# Nanobody swaps against a Streptomyces peptidoglycan-binding protein

The target, a peptidoglycan-binding protein from Streptomyces: MAYSAASDRSACVNQVGTRVYRPSSDVQTLKIPNVLLRQGNTGACVRYAQVLLSSHLGAPGPGFVDGIFGPTTRTYVQRFQRNAGLSVDGVVGPNTWYWLMTIN

The starting nanobody binder, numbered sequentially: QVQLVESGGGLVQTGGSLRLSCAASGRTDEIVRIGWFRQAPGKEREFVSSIFRYLRFTFYANSVKGRFTISRDNAKNTVYLQMNSLKAEDTAVYYCAANGEKGPSKPHLEDAAYWGQGTQVTVSS

This is the structural model for those sequences.
């Protein structure tokens, strides 16, 4: 997770704010973007999600991080969700945000 | 559907090391997470460590952080627990456990669907 991720995080959260989220008492609390993303959405938070997806899965190619939530981004969200044991719905909600932002 | 077999337990002196293995077989493509629990006589089973199969997430109980390391070899469907600086309080039966269908919000695998039969670790002074 490089400094470019920090810039994209800031661009996203400055627009939508954050919410405090803890999916269970067994994990730490994080501040996650206060937004739900799905295919058709655009903007700084989509770009941030794409950076995070690339960090976990590797980018599918140049131009993936474009701030446009298209079919490829949906496929990558679903792949991340499957690997993380989340509901595989292609939607970046609170649980998907939480685990995308988890650094290990 | 999924069978888990632990190995590598034994008797070791305080300060020593052991490496446990958990080999998975059957429908291993369903496995998302694998981890270790332990149970000492007269005590409740407690979480030790877990690892995700396809993501870079690892988790440790506070009592073992810095001493134990979990790792995986996906090609062999095997997860390892390297236990260093062993203490008497580490004496227990160690169980391998896999998955819970429900979310990574329970990284300690309390809802694991599959369990091994256990391997004894005894740390003597």
């Amino acid at each position: 997770m490089a400094y470019s991720a920090a810039s994209d995080r800031s661009a996203c959260v400055n627009q939508v704010g954050t919410r405090v989220y803890r999916p269970s008492s067994d994990v730490q609390t994080l501040k996650i973007p206060n937004v739900l993303l799905r295919q058709g959405n655009t903007g700084a938070c989509v770009r941030y999600a794409q950076v995070l997806l690339s960090s976990h899965l590797g980018a599918p190619g140049p131009g993936f991080v474009d701030g446009i939530f298209g079919p490829t981004t949906r496929t990558y969200v679903q792949r991340f969700q499957r690997n993380a044991g989340l509901s595989v719905d292609g939607v970046v909600g609170p649980n998907t945000w939480y685990w995308l932002m988890t650094i290990n | 559907q999924v069978q888990l077999v632990e190995s590598g337990g034994g008797l070791v002196q305080t300060g020593g090391s052991l490496r446990l293995s958990c080999a998975a077989s059957g429908r291993t493509d369903e496995i998302v997470r694998i981890g270790w629990f332990r149970q000492a006589p007269g005590k409740e089973r407690e979480f030790v460590s877990s690892i995700f199969r396809y993501l870079r997430f690892t988790f440790y109980a506070n009592s073992v952080k810095g001493r134990f390391t979990i790792s995986r070899d996906n090609a062999k469907n095997t997860v390892y627990l390297q236990m260093n600086s062993l203490k008497a309080e580490d004496t227990a039966v160690y169980y391998c456990a896999a998955n819970g269908e429900k979310g990574p919000s329970k990284p300690h695998l309390e809802d694991a669907a599959y369990w091994g039969q256990g391997t004894q670790v005894t740390v003597s002074s």

All structures and binding effects here are predictions from computer-generated interfaces, not measurements.

## Mutant 1: G103R/S105G

In the binder's CDR3, G103 forms a backbone hydrogen bond with target G85, while S105 lies against target P23 and hydrogen-bonds to S24. What do these swaps do?

Result: They are predicted to weaken binding, and the starting design remains the running best. The mutant cannot be placed reliably. Arginine may crowd a close backbone approach that glycine allows.

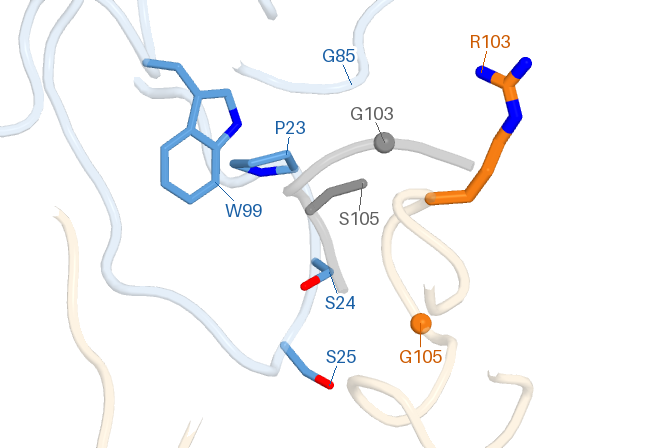
G103R/S105G overlaid on the earlier pose near target P23, S24 and G85, with old side chains gray, new ones orange and target residues blue. Only one of the repeated predictions is pictured each time, with dashes for its possible hydrogen bonds; the discussion ignores those that don't recur across predictions.

## Mutant 2: Y54L/L55Y/E110Q

Binder Y54 and L55, in CDR2, rest on target N83, and L55 also meets F80 and A84. Binder E110, in CDR3, sits near the like-charged target D26. How does this mutant compare?

Result: It is a far poorer predicted binder and is dropped. Its position is uncertain. Removing a charge repulsion ought to help, so tyrosine's bulk at 55 is a plausible culprit.

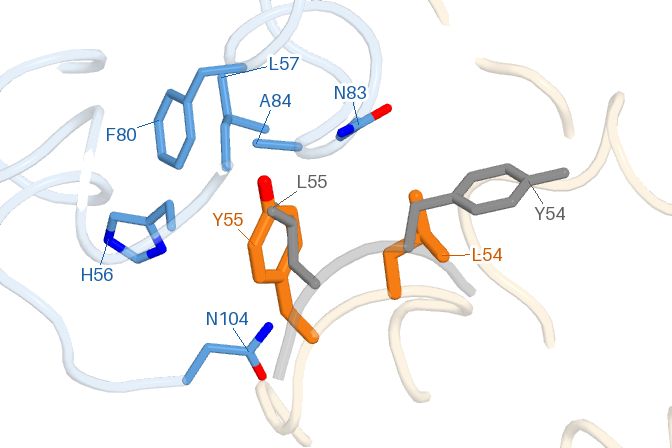
Y54L/L55Y beside target H56, F80, N83 and A84.

## Mutant 3: F52R/R56K/P104I

In CDR2, binder F52 contacts target A84, and binder R56 grazes target N104. Binder P104, in CDR3, nestles against target A84, L86 and W99. Is binding predicted to improve?

Result: The swaps are predicted to be very harmful and are discarded. No dependable pose emerges. A charge at 52 may suit the nonpolar contact poorly, and losing proline may loosen CDR3.

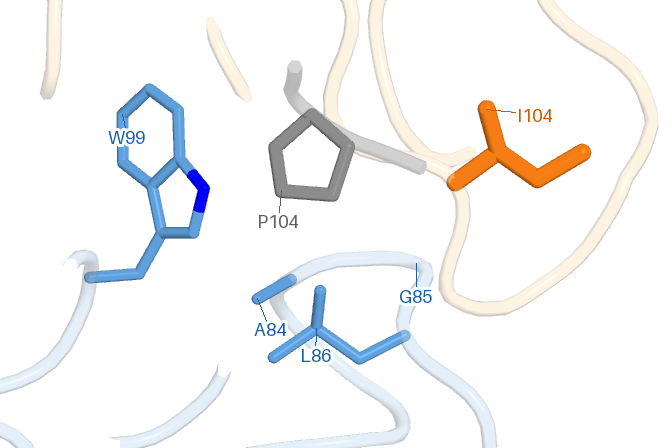
P104I overlaid on the earlier pose near target A84, L86 and W99.

## Mutant 4: R56T/T58S/P104K

Binder R56 brushes target N104, binder T58 hydrogen-bonds to it, and binder P104 sits on the target's A84, L86 and W99. What happens when all three change?

Result: Predicted binding weakens sharply, leaving the running best unchanged. The binding mode is unresolved. Lysine would bring charge to a hydrophobic patch, though the other swaps may contribute.

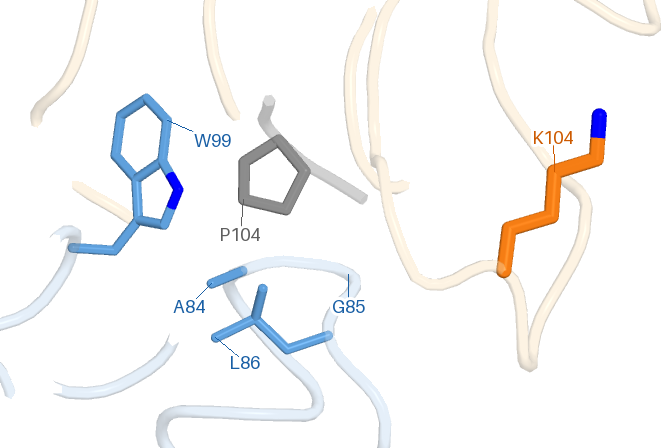
P104K overlaid on the earlier pose near target A84, L86 and W99.

## Mutant 5: K102G/S105G

Binder K102, in CDR3, only skims target G85, while binder S105 contacts target P23 and S24. What comes of removing both side chains?

Result: This is a much better predicted binder and becomes the running best. Binder G102 makes no lasting contact, and G105 lightly touches target S24, D26, V27 and W99. Binder P107 leaves target V27, and binder E110 no longer sits near target D26. A more flexible loop may settle with less strain and repulsion. Since mutant 1 shares S105G, G103R looks the likelier problem there.

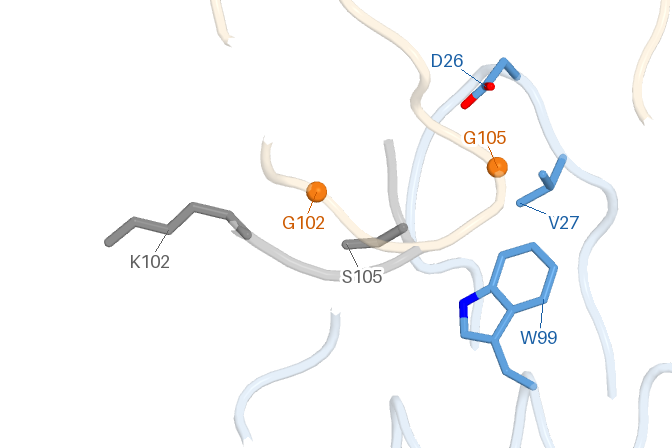
K102G/S105G near target D26, V27 and W99, with the old binder overlaid on the new pose.

## Mutant 6: L55V/K106R

Binder L55 lies on the target's helical F80, N83 and A84, and binder K106 now just reaches target S24 and D26. How do two conservative swaps fare?

Result: Together they are predicted to weaken binding greatly, and neither is kept. Binder V55 retains leucine's partners and binder F57 gains target F80 and A84, but R106 has no stable contact. These modest shifts do not explain so large a drop.

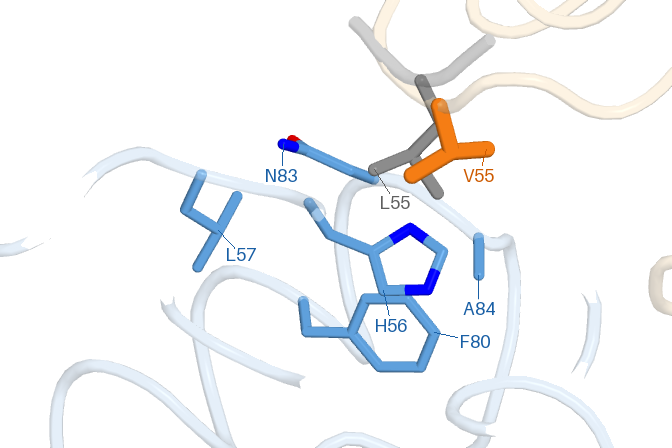
L55V beside target H56, F80, N83 and A84.

## Mutant 7: Y54Q/F57T/T58I

Within CDR2, binder Y54 touches target N83, F57 covers target H56, W99 and T102, and T58 now grazes target N104. What is the effect of this trio?

Result: It is predicted to be severely harmful, so the running best stands. No trustworthy placement is found. Threonine may be too small and polar at 57, and isoleucine removes the hydroxyl at 58.

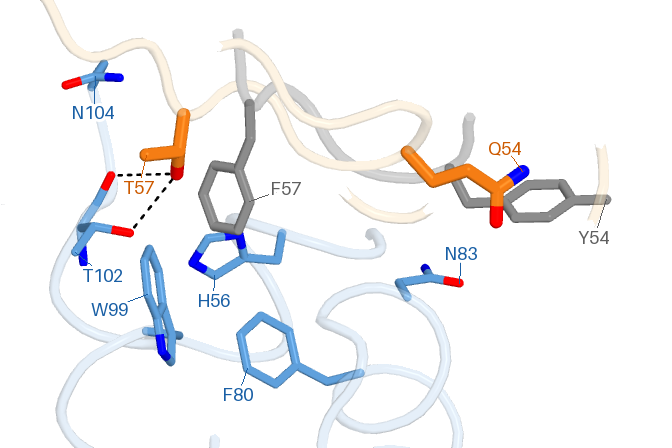
Y54Q/F57T near target H56, N83, W99 and T102.

## Mutant 8: L55K/R56Y/F59W

Binder L55 meets target F80, N83 and A84, R56 brushes target N104, and F59 leans on target W99. How does this CDR2 mutant perform?

Result: A much poorer predicted binder, it is set aside. Its docking is unclear. Lysine beside target F80 could be costly, as could the larger ring at 59.

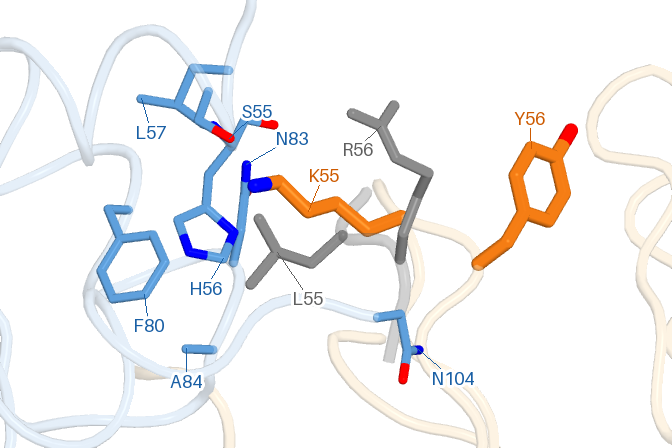
L55K/R56Y overlaid on the earlier pose near target H56, F80, N83 and N104.

## Mutant 9: L55V/F57L

Binder L55 rests on target F80, N83 and A84, and binder F57 on target H56, W99 and T102. What do smaller hydrophobic side chains do here?

Result: The pair is predicted to weaken binding and is not adopted. Both positions keep their partners, and binder R56 gains hydrogen bonds with target H56 and N104, while binder P104 loses target A84. The contacts offer no clear reason for the decline.

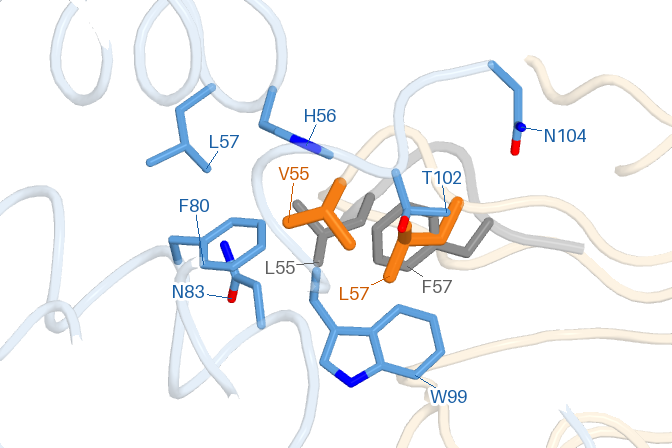
L55V/F57L beside target H56, F80, N83, W99 and T102.

## Mutant 10: V32L/F57L/G105E

Binder V32, in CDR1, contacts target N83, and F57 contacts target H56, W99 and T102. Binder G105 skims target S24, D26, V27 and W99. Which way does predicted binding move?

Result: It weakens substantially, and the swaps are discarded. The pose is too uncertain to read. Glutamate at 105 may be repelled by target D26 or restrict the loop.

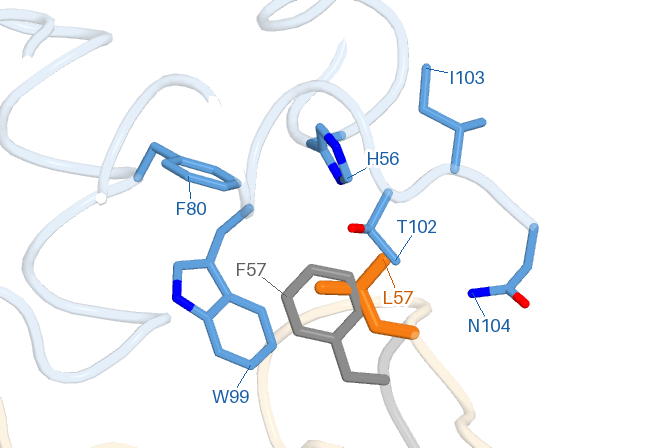
F57L near target H56, W99 and T102.

## Mutant 11: V32L/F52Y/L55V

Binder V32 touches target N83, F52 touches target A84, and L55 touches both along with F80. What follows from reshaping this cluster?

Result: The swaps are predicted to strengthen binding, and all three join the running best. Each position keeps its partners, and binder V55 adds target H56. Binder R56 now lies against target H56 and I103 and hydrogen-bonds to H56, although binder P104 loses target A84. Because L55V also appears in poorer mutants, the gain probably depends on how these residues fit together.

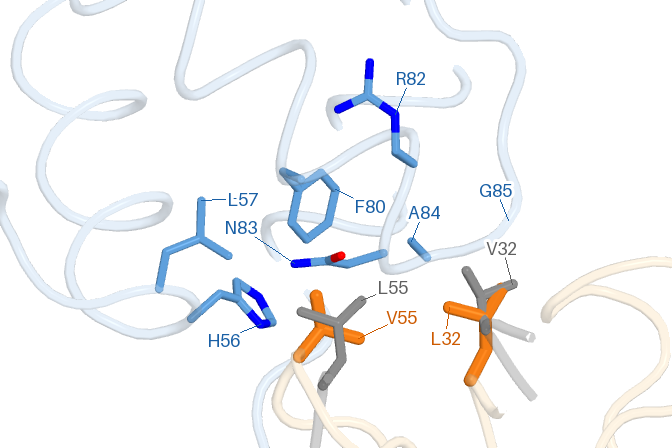
V32L/L55V beside target H56, F80, N83 and A84.

## Mutant 12: Y54R/F57L/H108R

Binder Y54 rests on target N83, and F57 now spans target H56, F80, A84, W99 and T102. Binder H108, in CDR3, has no persistent contact. How does this combination fare?

Result: It is a poorer predicted binder, and mutant 11 stays the running best. Binder R54 holds target N83 and binder R56 gains a hydrogen bond to target N104, but binder L57 keeps only target T102. Binder R108 finds no partner, and P107 loses target V27, hinting at a disturbed CDR3.

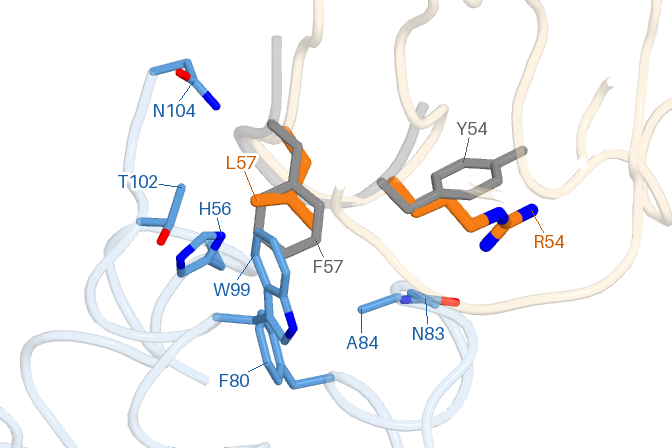
Y54R/F57L near target H56, N83, W99 and T102.

## Mutant 13: Y54R/H108R

Binder Y54 contacts target N83, while binder H108 has no regular partner. What do these swaps do with binder F57 left in place?

Result: They are predicted to be very harmful and are dropped. Binder R54 still meets target N83 and R108 remains unengaged, but binder G105 loses its hydrogen bond to target S24, and P107 loses target V27. Arginine at 108 may displace the loop. Mutant 12 differs only by F57L and suffers less, so leucine appears helpful in this setting.

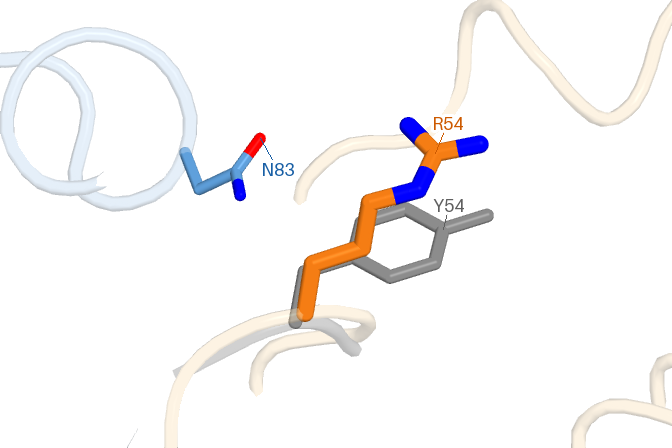
Y54R beside target N83.

## Mutant 14: Y52T/R56W/G105K

Binder Y52 sits on target A84, and G105 hydrogen-bonds to target S24. Binder R56 lies against target H56 and I103 and hydrogen-bonds with H56 and N104. What does replacing them do?

Result: Predicted binding is far weaker, so nothing carries forward. The mutant has no well-defined placement. Threonine may underfill position 52, while tryptophan and lysine may crowd close backbone contacts.

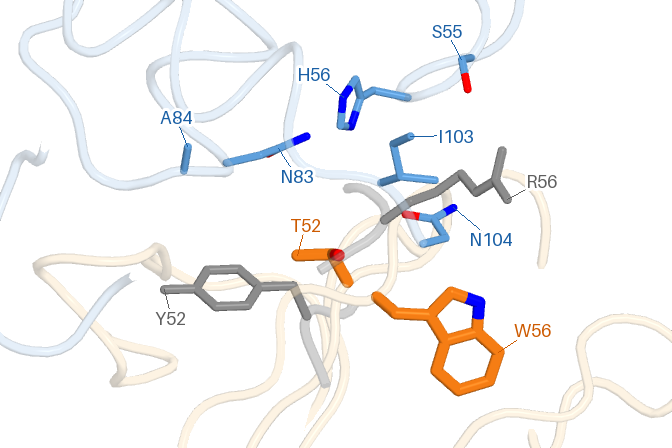
Y52T/R56W near target H56, A84, I103 and N104.

## Mutant 15: I34M/E101R/A112V

Binder I34, in CDR1, and E101 and A112, in CDR3, make no consistent contact with the target. What effect do swaps here have?

Result: They are predicted to weaken binding and are not kept. The new residues also stay off the target. Binder P104 regains target A84 and binder H108 hydrogen-bonds to target D26, but binder L32, V55 and G105 lose target N83, A84 and S24, respectively. The effect is probably indirect, through loop shape.

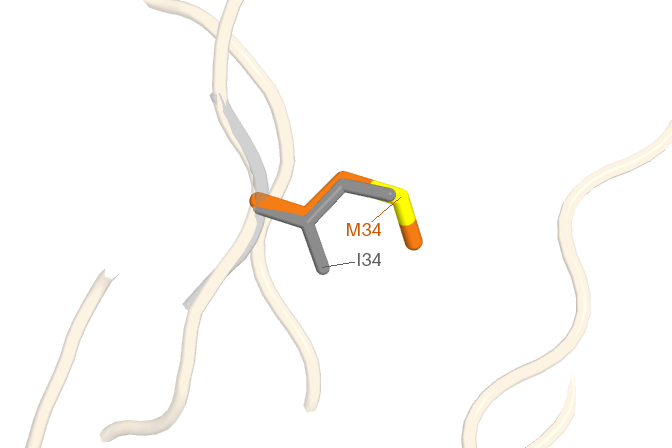
I34M, with no target residue close enough to be drawn.

## Mutant 16: Y54R/F57L/E101R

Binder Y54 touches target N83, F57 covers target H56, F80, A84, W99 and T102, and E101 has no stable partner. How do these swaps work together?

Result: They are predicted to be helpful, and this mutant becomes the running best. Binder R54 keeps target N83, binder L57 contacts target H56, W99 and T102, and R101 stays off the target. The contacts do not explain the gain. Compared with mutant 12, it seems better to add arginine at 101 than at 108.

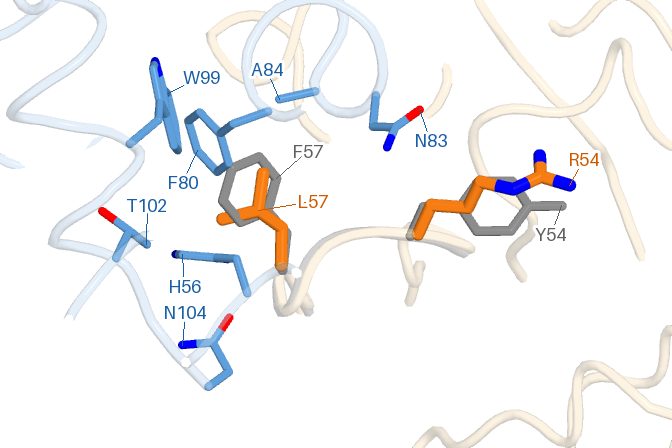
Y54R/F57L near target H56, N83, W99 and T102.

## Mutant 17: L32F/P104Q

Binder L32 now grazes target R82, N83 and G85, while binder P104 sits on target L86 and W99. What do an aromatic and a polar replacement bring?

Result: The mutant is a far poorer predicted binder and is dropped. Binder F32 contacts target A84 and G85, but Q104 merely brushes G85. Binder V55 loses target A84, and binder R56 and G105 lose backbone hydrogen bonds to target N104 and S24. Losing proline's compact, nonpolar ring probably unseats CDR3, though F32 may contribute.

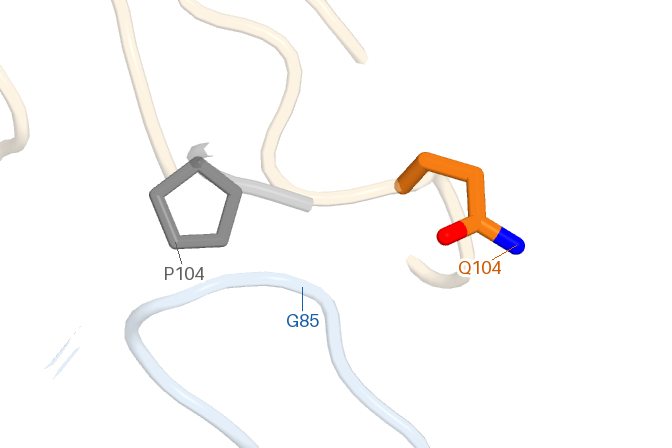
L32F/P104Q near target G85, with the old binder overlaid on the new pose.

## The final design

Mutant 16 is the best overall, a far better predicted binder than the start, with a confidently modelled interface. It carries V32L/F52Y/Y54R/L55V/F57L/E101R/K102G/S105G.

Final sequence: QVQLVESGGGLVQTGGSLRLSCAASGRTDEILRIGWFRQAPGKEREFVSSIYRRVRLTFYANSVKGRFTISRDNAKNTVYLQMNSLKAEDTAVYYCAANGRGGPGKPHLEDAAYWGQGTQVTVSS

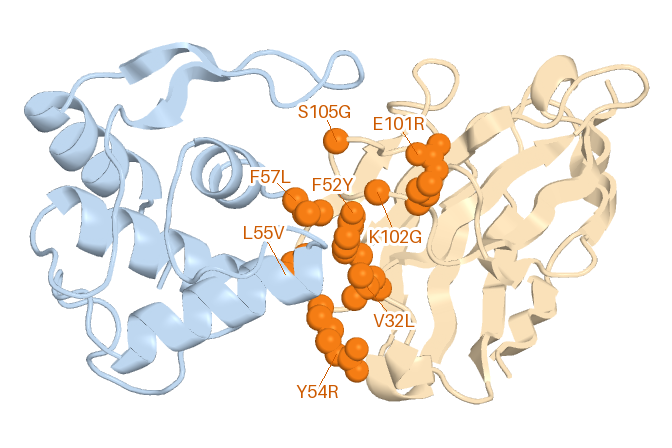
The final complex, with the target pale blue, the binder pale orange and side chains that differ from the start as orange spheres.

## What this target wants

The predictions favor a largely hydrophobic CDR2 against the target's helices: an aromatic at binder 52 for target A84, a small aliphatic at 55 for H56, F80, N83 and A84, leucine or phenylalanine at 57 for H56, W99 and T102, and phenylalanine at 59 for W99. Binder 54 can meet target N83 with tyrosine or arginine, depending on the other swaps. Binder R56 and T58 supply hydrogen bonds to target N104.

In CDR3, the predictions favor proline at binder 104 against target L86 and W99, with glycines at 102, 103 and 105, the last hydrogen-bonding to target S24. Binder K106 forms a salt bridge with target D26, and binder P107 rests on D26 and V27.

They disfavor replacing binder P104, putting charge at 52, 55, 103 or 105, an aromatic at 55, or arginine at 106 or 108. Every mutant combines swaps, so these preferences are inferences and may shift with the surrounding sequence.